Engineer: Which surface of the target does the binder cover? The target is a metallopeptidase domain-containing protein from Okeania, and the binder is a nanobody.

Target sequence: MFALLAIKNIFHPLFTLPSFVIMYDILTGLALSPNATYGYDNSITPQLQALFNNTFNYIENRTYLDFQQVDYNTAEIKISIDSNTPYLGYAYFPGDRPINSDIFLSDELLYVENQYLQQYVISHEVVHAIGLNHTVRQDSVVSEVIDLNSLNLFPTAFDLWAIETNYLISQF

Starting nanobody: QLQLVESGGGLVQAGGSLRLSCTASGSTGIMGWFRQGPGKEREFVAVIGLKDGFDYYVDSVKGRFTISRDNAKNTLYLQMNSLKSEDTAVYYCAAQSMSNAHKPYWGKGTRVTVSS

Backbone model:
Amino acid sequence: MFALLAIKNIFHPLFTLPSFVIMYDILTGLALSPNATYGYDNSITPQLQALFNNTFNYIENRTYLDFQQVDYNTAEIKISIDSNTPYLGYAYFPGDRPINSDIFLSDELLYVENQYLQQYVISHEVVHAIGLNHTVRQDSVVSEVIDLNSLNLFPTAFDLWAIETNYLISQF
Amino acid sequence: QLQLVESGGGLVQAGGSLRLSCTASGSTGIMGWFRQGPGKEREFVAVIGLKDGFDYYVDSVKGRFTISRDNAKNTLYLQMNSLKSEDTAVYYCAAQSMSNAHKPYWGKGTRVTVSS
Repeated sequence: MFALLAIKNIFHPLFTLPSFVIMYDILTGLALSPNATYGYDNSITPQLQALFNNTFNYIENRTYLDFQQVDYNTAEIKISIDSNTPYLGYAYFPGDRPINSDIFLSDELLYVENQYLQQYVISHEVVHAIGLNHTVRQDSVVSEVIDLNSLNLFPTAFDLWAIETNYLISQF
Repeated sequence: QLQLVESGGGLVQAGGSLRLSCTASGSTGIMGWFRQGPGKEREFVAVIGLKDGFDYYVDSVKGRFTISRDNAKNTLYLQMNSLKSEDTAVYYCAAQSMSNAHKPYWGKGTRVTVSS
């Protein structure tokens, strides 16, 4: 089954949030601390790393978040390949569980020729790792409604507002 | 630093309305309302952004509560209509400072009691 037209952030079943948090409420109340760390395992190519860095730089220049690249094994956001996913990528929300804010890409994404689609998927999963759920709004990188002819390559004004709001909520 | 002062709480019968206000001593980013009911944890009610005007409500108040702000007066409002007994709580104003975006600030709260 190919998920190229139905990109979803699928939260891994073993690490689900309480049911009231996993509904269509974009704000989970689970947020990264301002000084967040990320790291790539050796399966993430320099090209994919550059696309992640584009998204991290975009967010840190426009929100409360400052990202620092560190070694994969010590990172809060661990980025690696999952060869057994039907989706182009998925990510976990922030939290106290063993896998928090981790991002997994499909190996199918490595061979996607459309670099805009790669950038979109990466931005989509990074925003999940920050703590945003899906939304029915079309002006979001985590929209359930995907138009491949008009992809949001980076978090929108709505997404940036939601990142800031999610952090405010998380402090309570 | 930033100070938030709430007002407008009181006793109201179910089905009634109240309007809460919160005045900030300086410029703010995102502002919002939280509440804590008797024996409950503090919960999110509504938030509103500065530049984008985006707002967001907890499901239990959608259609009944309206958040708004007057940036010229540094004042946040919560219009509460069709009040229910479960809306009984201390309501807190919260804001993120523009100059210290990482630290949220809180008001002391204003009490709303909804009687049957």

Analyst: Mainly the target's C-terminal helix and tail, from Ala157 to Phe172, a largely hydrophobic face that includes the acidic Glu164. It also reaches target loops around Leu27, Pro34 and Tyr64. All structures and outcomes here are computed predictions, not measurements. Numbering is sequential along each chain, with no antibody scheme, and each variant is compared with the baseline, the best design so far.

Engineer: What do the binder mutations Gly49→Val and His102→Ser do together?

Analyst: They are predicted to diminish binding. His102 rests against target Pro34 and Tyr64, hydrogen-bonds to Tyr64's backbone, and bonds through its own backbone to target Tyr167. Gly49 only grazes target Trp161. The variant cannot be placed reliably, so its contacts are unknown and neither mutation can be singled out.

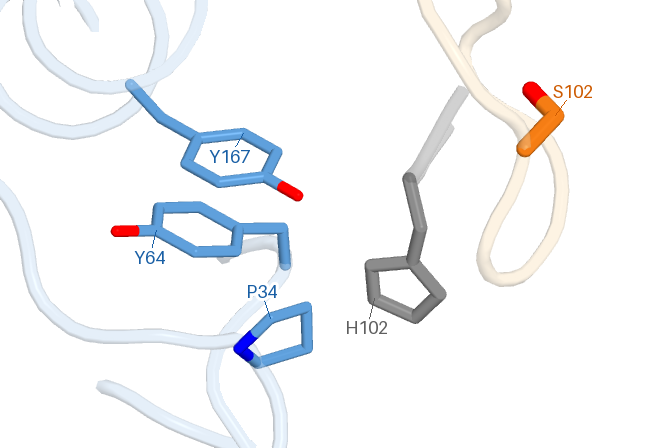
His102→Ser laid onto the baseline pose, with the old side chain gray, the new one orange, and target Pro34, Tyr64 and Tyr167 blue. Each close-up shows one of several predicted models, with close polar atoms joined by dashes; a bond that most other predictions lack is treated as absent in the text.

Engineer: And His102→Gln alone?

Analyst: This variant is predicted to bind more weakly, and its position on the target is uncertain. Glutamine can hydrogen-bond, but in this baseline it may not replace the ring's fit against target Pro34 and Tyr64.

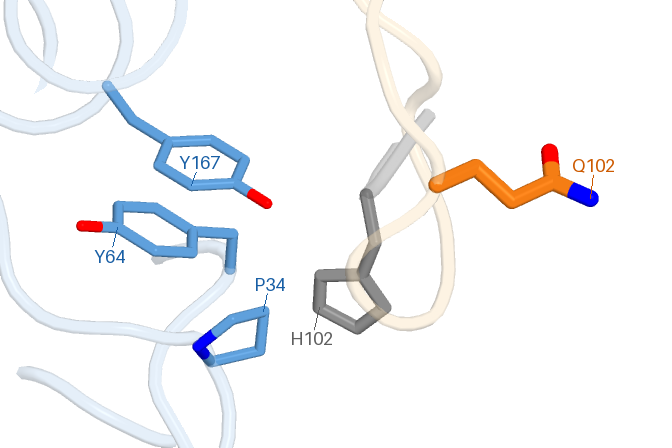
His102→Gln laid onto the baseline pose, beside target Pro34, Tyr64 and Tyr167.

Engineer: What about Ala101→Pro?

Analyst: Predicted binding is about the same. Neither residue makes lasting contact with the target, and the baseline keeps alanine.

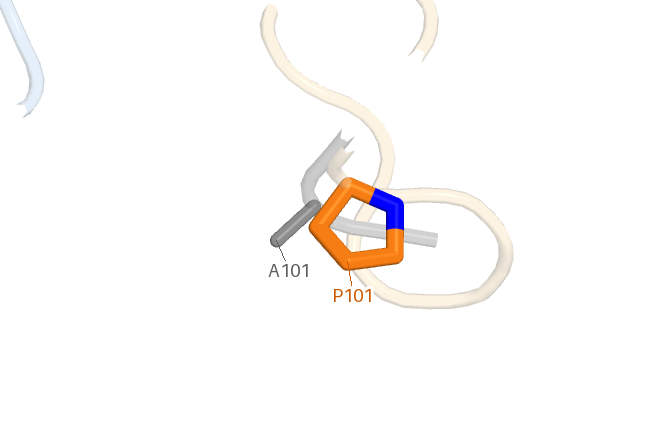
Ala101→Pro, with no target residue near enough to draw.

Engineer: How does Val47→Ile fare?

Analyst: It is predicted to diminish binding. Val47 sits against target Trp161 and Thr165. The extra carbon may be awkward in this baseline, but there is no dependable model of the variant's contacts to confirm that.

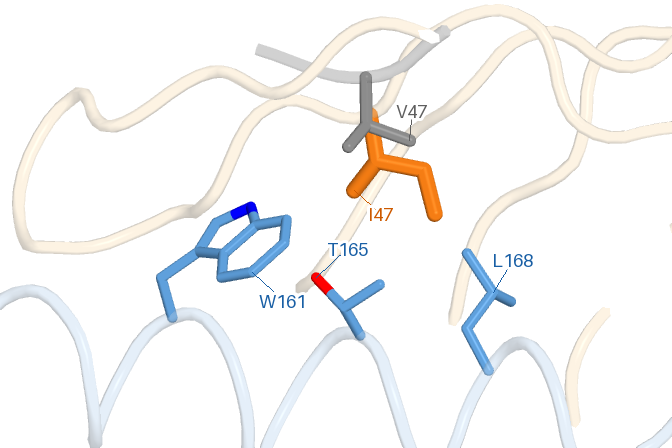
Val47→Ile beside target Trp161, Thr165 and Leu168.

Engineer: Ile30→Trp with His102→Glu?

Analyst: The pair is predicted to bind more weakly. Ile30 lies against target Trp161, Glu164 and Thr165, where tryptophan could be too bulky, while glutamate replaces the ring beside target Tyr64 with a charge. With the variant's placement unresolved, either could be responsible.

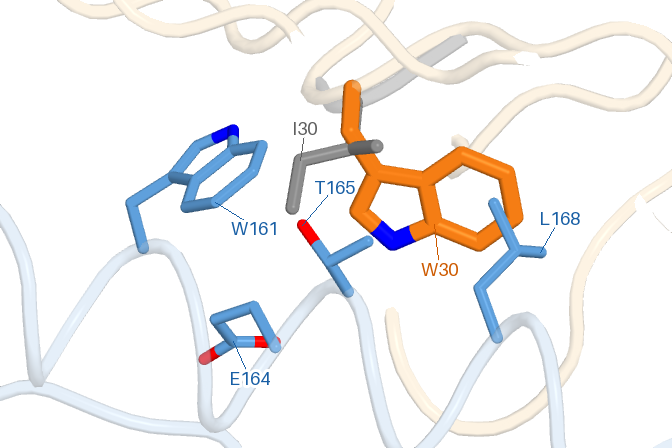
Ile30→Trp laid onto the baseline pose, beside target Trp161, Glu164, Thr165 and Leu168.

Engineer: What does Asp55→Tyr do?

Analyst: It leaves predicted binding essentially unchanged. Both side chains merely brush target Trp161, so the ring apparently adds little. Aspartate stays.

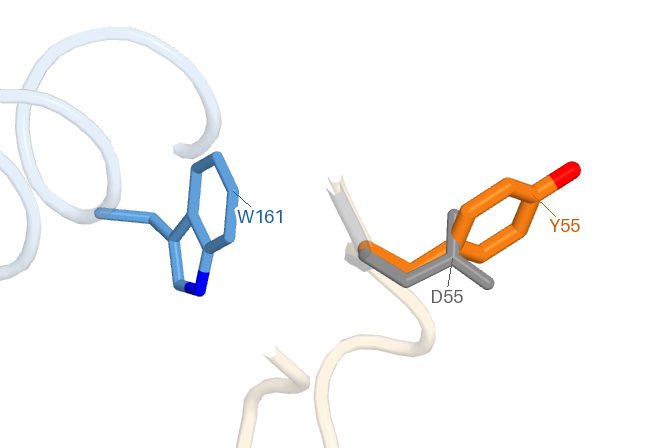
Asp55→Tyr beside target Trp161.

Engineer: And Ile30→Thr with Phe54→Tyr?

Analyst: Together they are predicted to diminish binding, with no trustworthy arrangement of the complex. Ile30 and Phe54 both contact target Trp161, and Phe54 also meets target Ala157 and Phe158. Each mutation brings a hydroxyl to this greasy patch, which may be costly to bury.

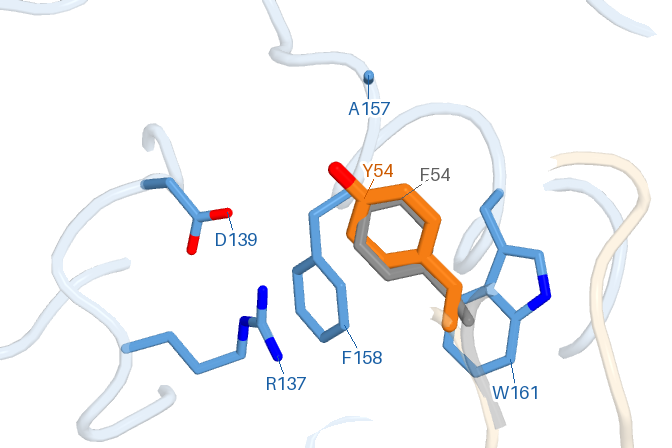
Phe54→Tyr laid onto the baseline pose, near target Arg137, Ala157, Phe158 and Trp161.

Engineer: What about Phe54→Glu by itself?

Analyst: That variant is predicted to bind more weakly. Its contacts are uncertain, but a carboxylate is probably a poor substitute for a nonpolar ring against target Ala157, Phe158 and Trp161.

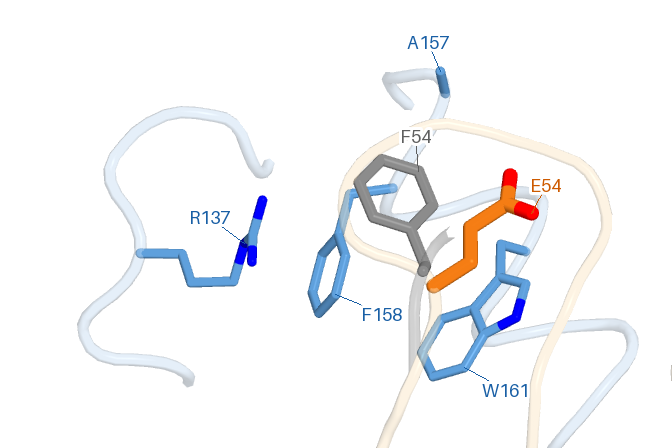
Phe54→Glu laid onto the baseline pose, near target Arg137, Ala157, Phe158 and Trp161.

Engineer: How about Pro104→Val?

Analyst: Predicted binding holds level. Proline contacts target Leu168 and Gln171. Valine keeps only Leu168, while binder Ala101 gains contact with target Tyr64, perhaps offsetting the loss. The starting design remains the baseline.

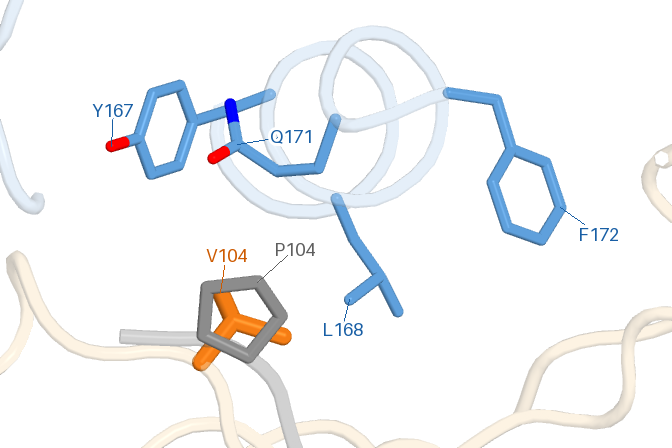
Pro104→Val beside target Tyr167, Leu168, Gln171 and Phe172.

Engineer: What do Gly29→Arg and Asp55→Thr do together?

Analyst: They are predicted to boost binding, and both enter the baseline. Gly29 has no stable partner, whereas Arg29 forms a salt bridge with target Glu164. Thr55, like aspartate, only skims target Trp161. The charge pairing is a plausible explanation, though no variant separates the mutations.

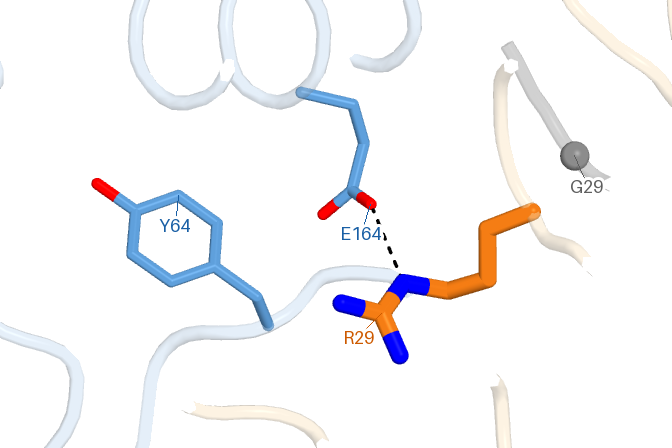
Gly29→Arg beside target Tyr64 and Glu164.

Engineer: On that baseline, what about Ala101→Pro with His102→Gln?

Analyst: The variant is predicted to bind more tightly, and both mutations carry forward. Here His102 contacts target Pro34 and bonds through its backbone to target Tyr167, but lacks its earlier hydrogen bond to the backbone of target Tyr64. Gln102 keeps those contacts and restores that bond. Ala101 grazes target Tyr64, and Pro101 grazes Tyr167 too. Neither mutation helps the starting design alone, so the gain may depend on their pairing, the changed baseline, or both.

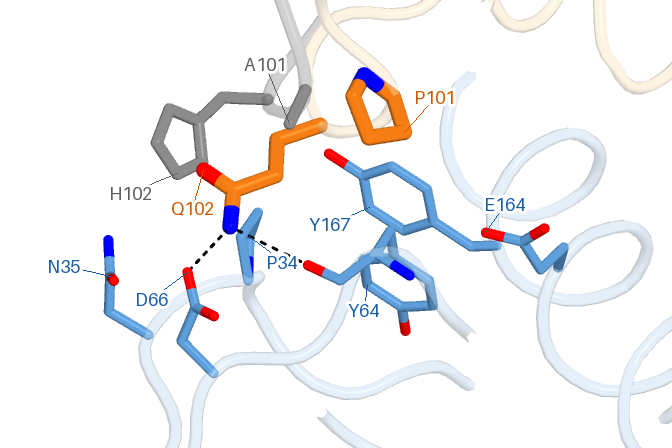
His102→Gln and Ala101→Pro near target Pro34, Tyr64, Asp66 and Tyr167.

Engineer: How does Val47→Ile fare in this setting?

Analyst: Predicted binding hardly moves, so valine stays. Both residues contact target Thr165, but isoleucine trades target Trp161 for Ile169, possibly an even exchange.

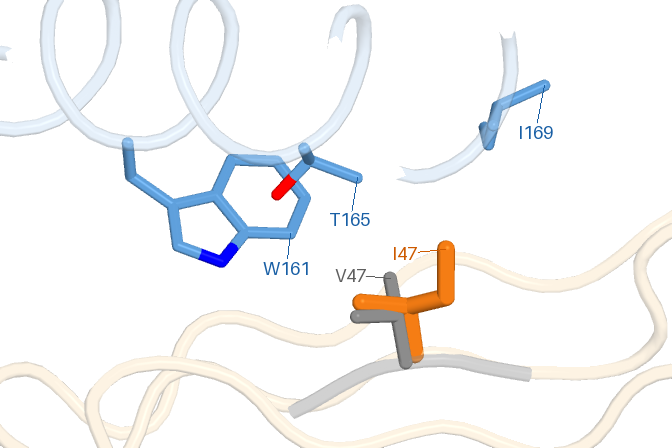
Val47→Ile beside target Trp161, Thr165 and Ile169.

Engineer: Arg29→Gln with Ala95→Ser?

Analyst: These are predicted to diminish binding sharply, leaving no reliable placement. Neutral glutamine cannot reproduce Arg29's salt bridge with target Glu164, while Ala95 has only a glancing contact with target Leu168. The lost charge is a likely cause, but serine may contribute.

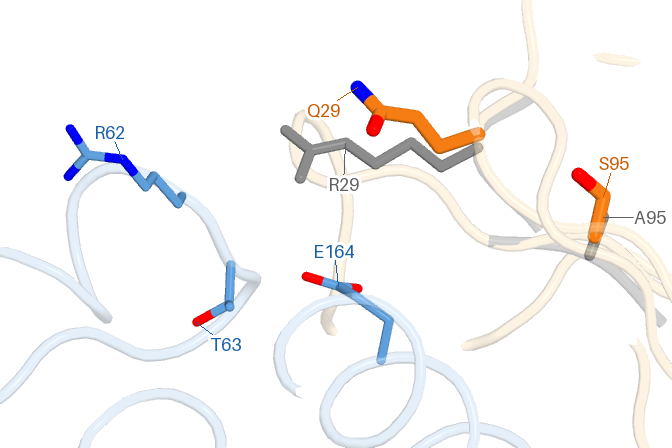
Arg29→Gln and Ala95→Ser, with target Arg62, Thr63 and Glu164.

Engineer: And Val47→Pro with Tyr56→Arg?

Analyst: This variant is predicted to bind far more weakly. Val47 meets target Trp161 and Thr165. Tyr56 lies against target Tyr24, Leu27 and Trp161 and hydrogen-bonds to Tyr24's backbone. Proline could distort the binder's strand, and arginine brings charge to a hydrophobic patch, but the new contacts are unresolved.

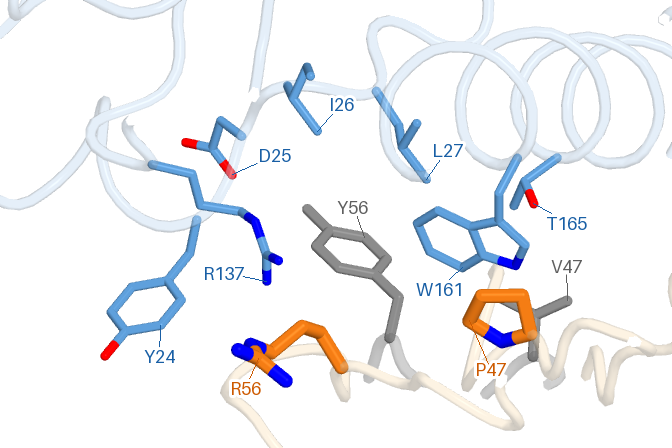
Tyr56→Arg and Val47→Pro laid onto the baseline pose, near target Tyr24, Leu27, Trp161 and Thr165.

Engineer: What does Gly49→Phe do?

Analyst: It is predicted to diminish binding greatly. Gly49 just reaches target Trp161, and the variant has no clear bound position. There may be no room for a large side chain, which would also fit the earlier variant containing Val49.

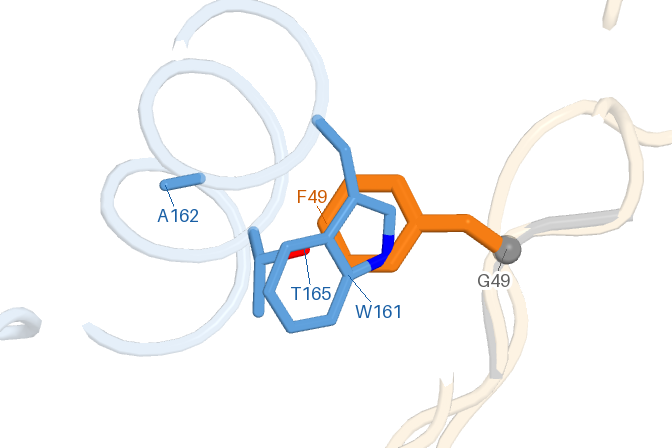
Gly49→Phe laid onto the baseline pose, beside target Trp161, Ala162 and Thr165.

Engineer: What about Gln96→Ile?

Analyst: The variant is predicted to bind far more tightly and becomes the baseline. Glutamine contacts target Glu164; isoleucine keeps that contact and adds target Leu168. A branched nonpolar side chain probably covers the leucine better than a polar amide can.

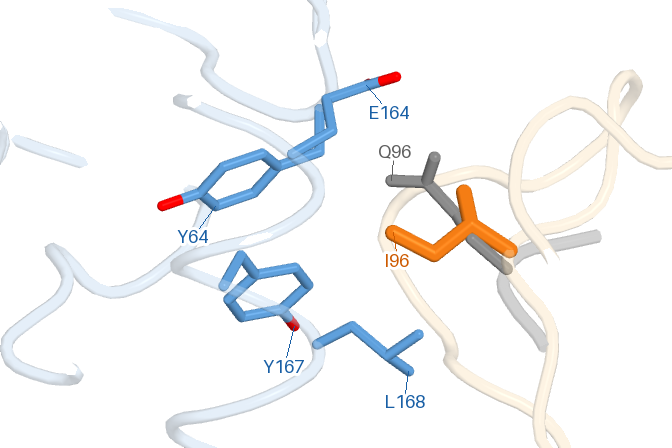
Gln96→Ile beside target Tyr64, Glu164, Tyr167 and Leu168.

Engineer: And Val47→Ile with Ile96 in place?

Analyst: Here it is predicted to boost binding, and it is kept. In this baseline valine contacts only target Thr165, so isoleucine adds target Ile169 with no Trp161 contact to give up. That may explain the different outcome, although binder Ile96 loses its contact with target Glu164.

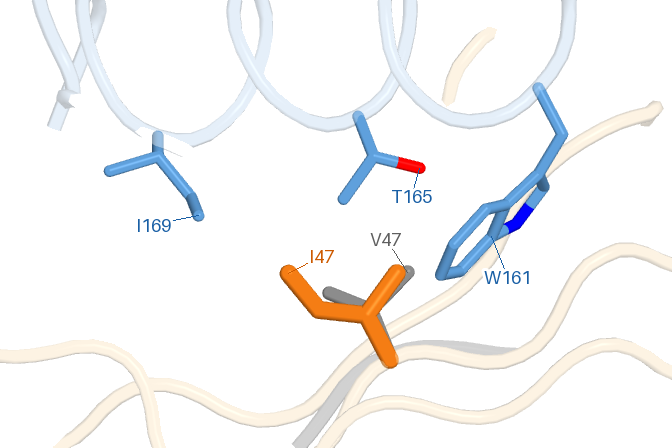
Val47→Ile beside target Trp161, Thr165 and Ile169.

Engineer: How does Ile47→Arg fare?

Analyst: It is predicted to diminish binding severely, so isoleucine stays. The complex cannot be modelled with confidence, but a long, charged side chain probably fits poorly where Ile47 nestles against target Thr165 and Ile169.

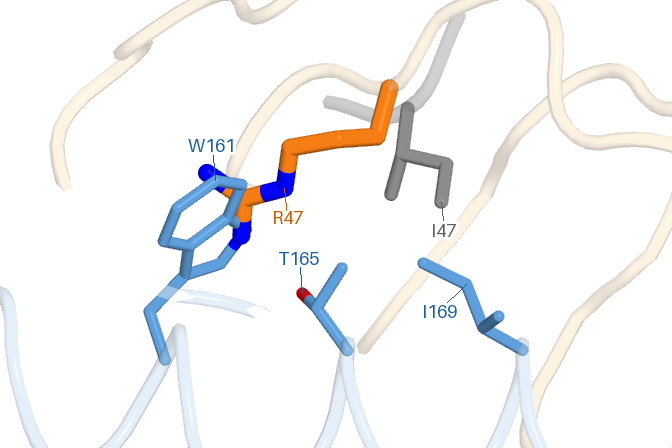
Ile47→Arg laid onto the baseline pose, beside target Trp161, Thr165 and Ile169.

Engineer: Which design ranks highest overall?

Analyst: The one carrying Gly29→Arg, Val47→Ile, Asp55→Thr, Gln96→Ile, Ala101→Pro and His102→Gln. It is predicted to bind far more tightly than the start, and its interface is modelled with confidence.

Its sequence: QLQLVESGGGLVQAGGSLRLSCTASGSTRIMGWFRQGPGKEREFVAIIGLKDGFTYYVDSVKGRFTISRDNAKNTLYLQMNSLKSEDTAVYYCAAISMSNPQKPYWGKGTRVTVSS

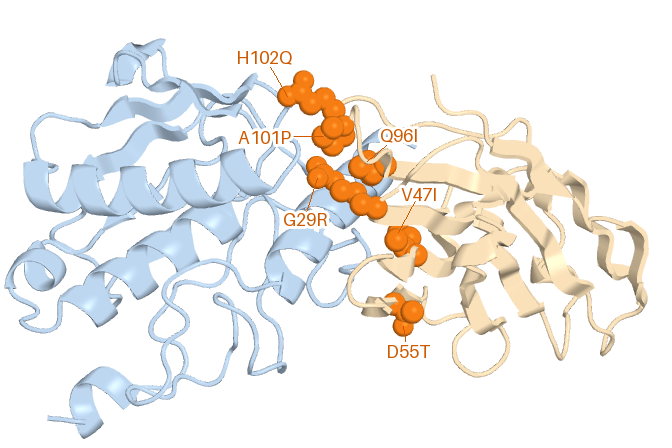
The whole final complex, with the target pale blue, the binder pale orange, and side chains that differ from the start as orange spheres.

Engineer: So what does this target want from a binder?

Analyst: The predictions favor hydrophobic cover along the target's C-terminal helix. Binder Ile30, Phe54 and Tyr56 surround target Trp161. Binder Phe34, Phe44 and Ile47 meet target Ile169, while binder Ile96, Pro104 and Trp106 cover target Leu168. Binder Phe34, Arg42, Tyr92 and Trp106 gather around target Phe172, though no variant tests those positions. The clearest gain from a single mutation comes from isoleucine at binder position 96.

They also favor matched polar partners alongside that cover: binder Arg29 pairing with target Glu164, and binder Gln102 hydrogen-bonding to target Asp66, Tyr167 and the backbone of Tyr64. Each arrives with a companion mutation, so its own share is uncertain.

The predictions argue against arginine at binder position 47, glutamate at 54 and bulk at 49. They also favor judging modest changes in context, since Val47→Ile is predicted to diminish, preserve or boost binding depending on the rest of the nanobody.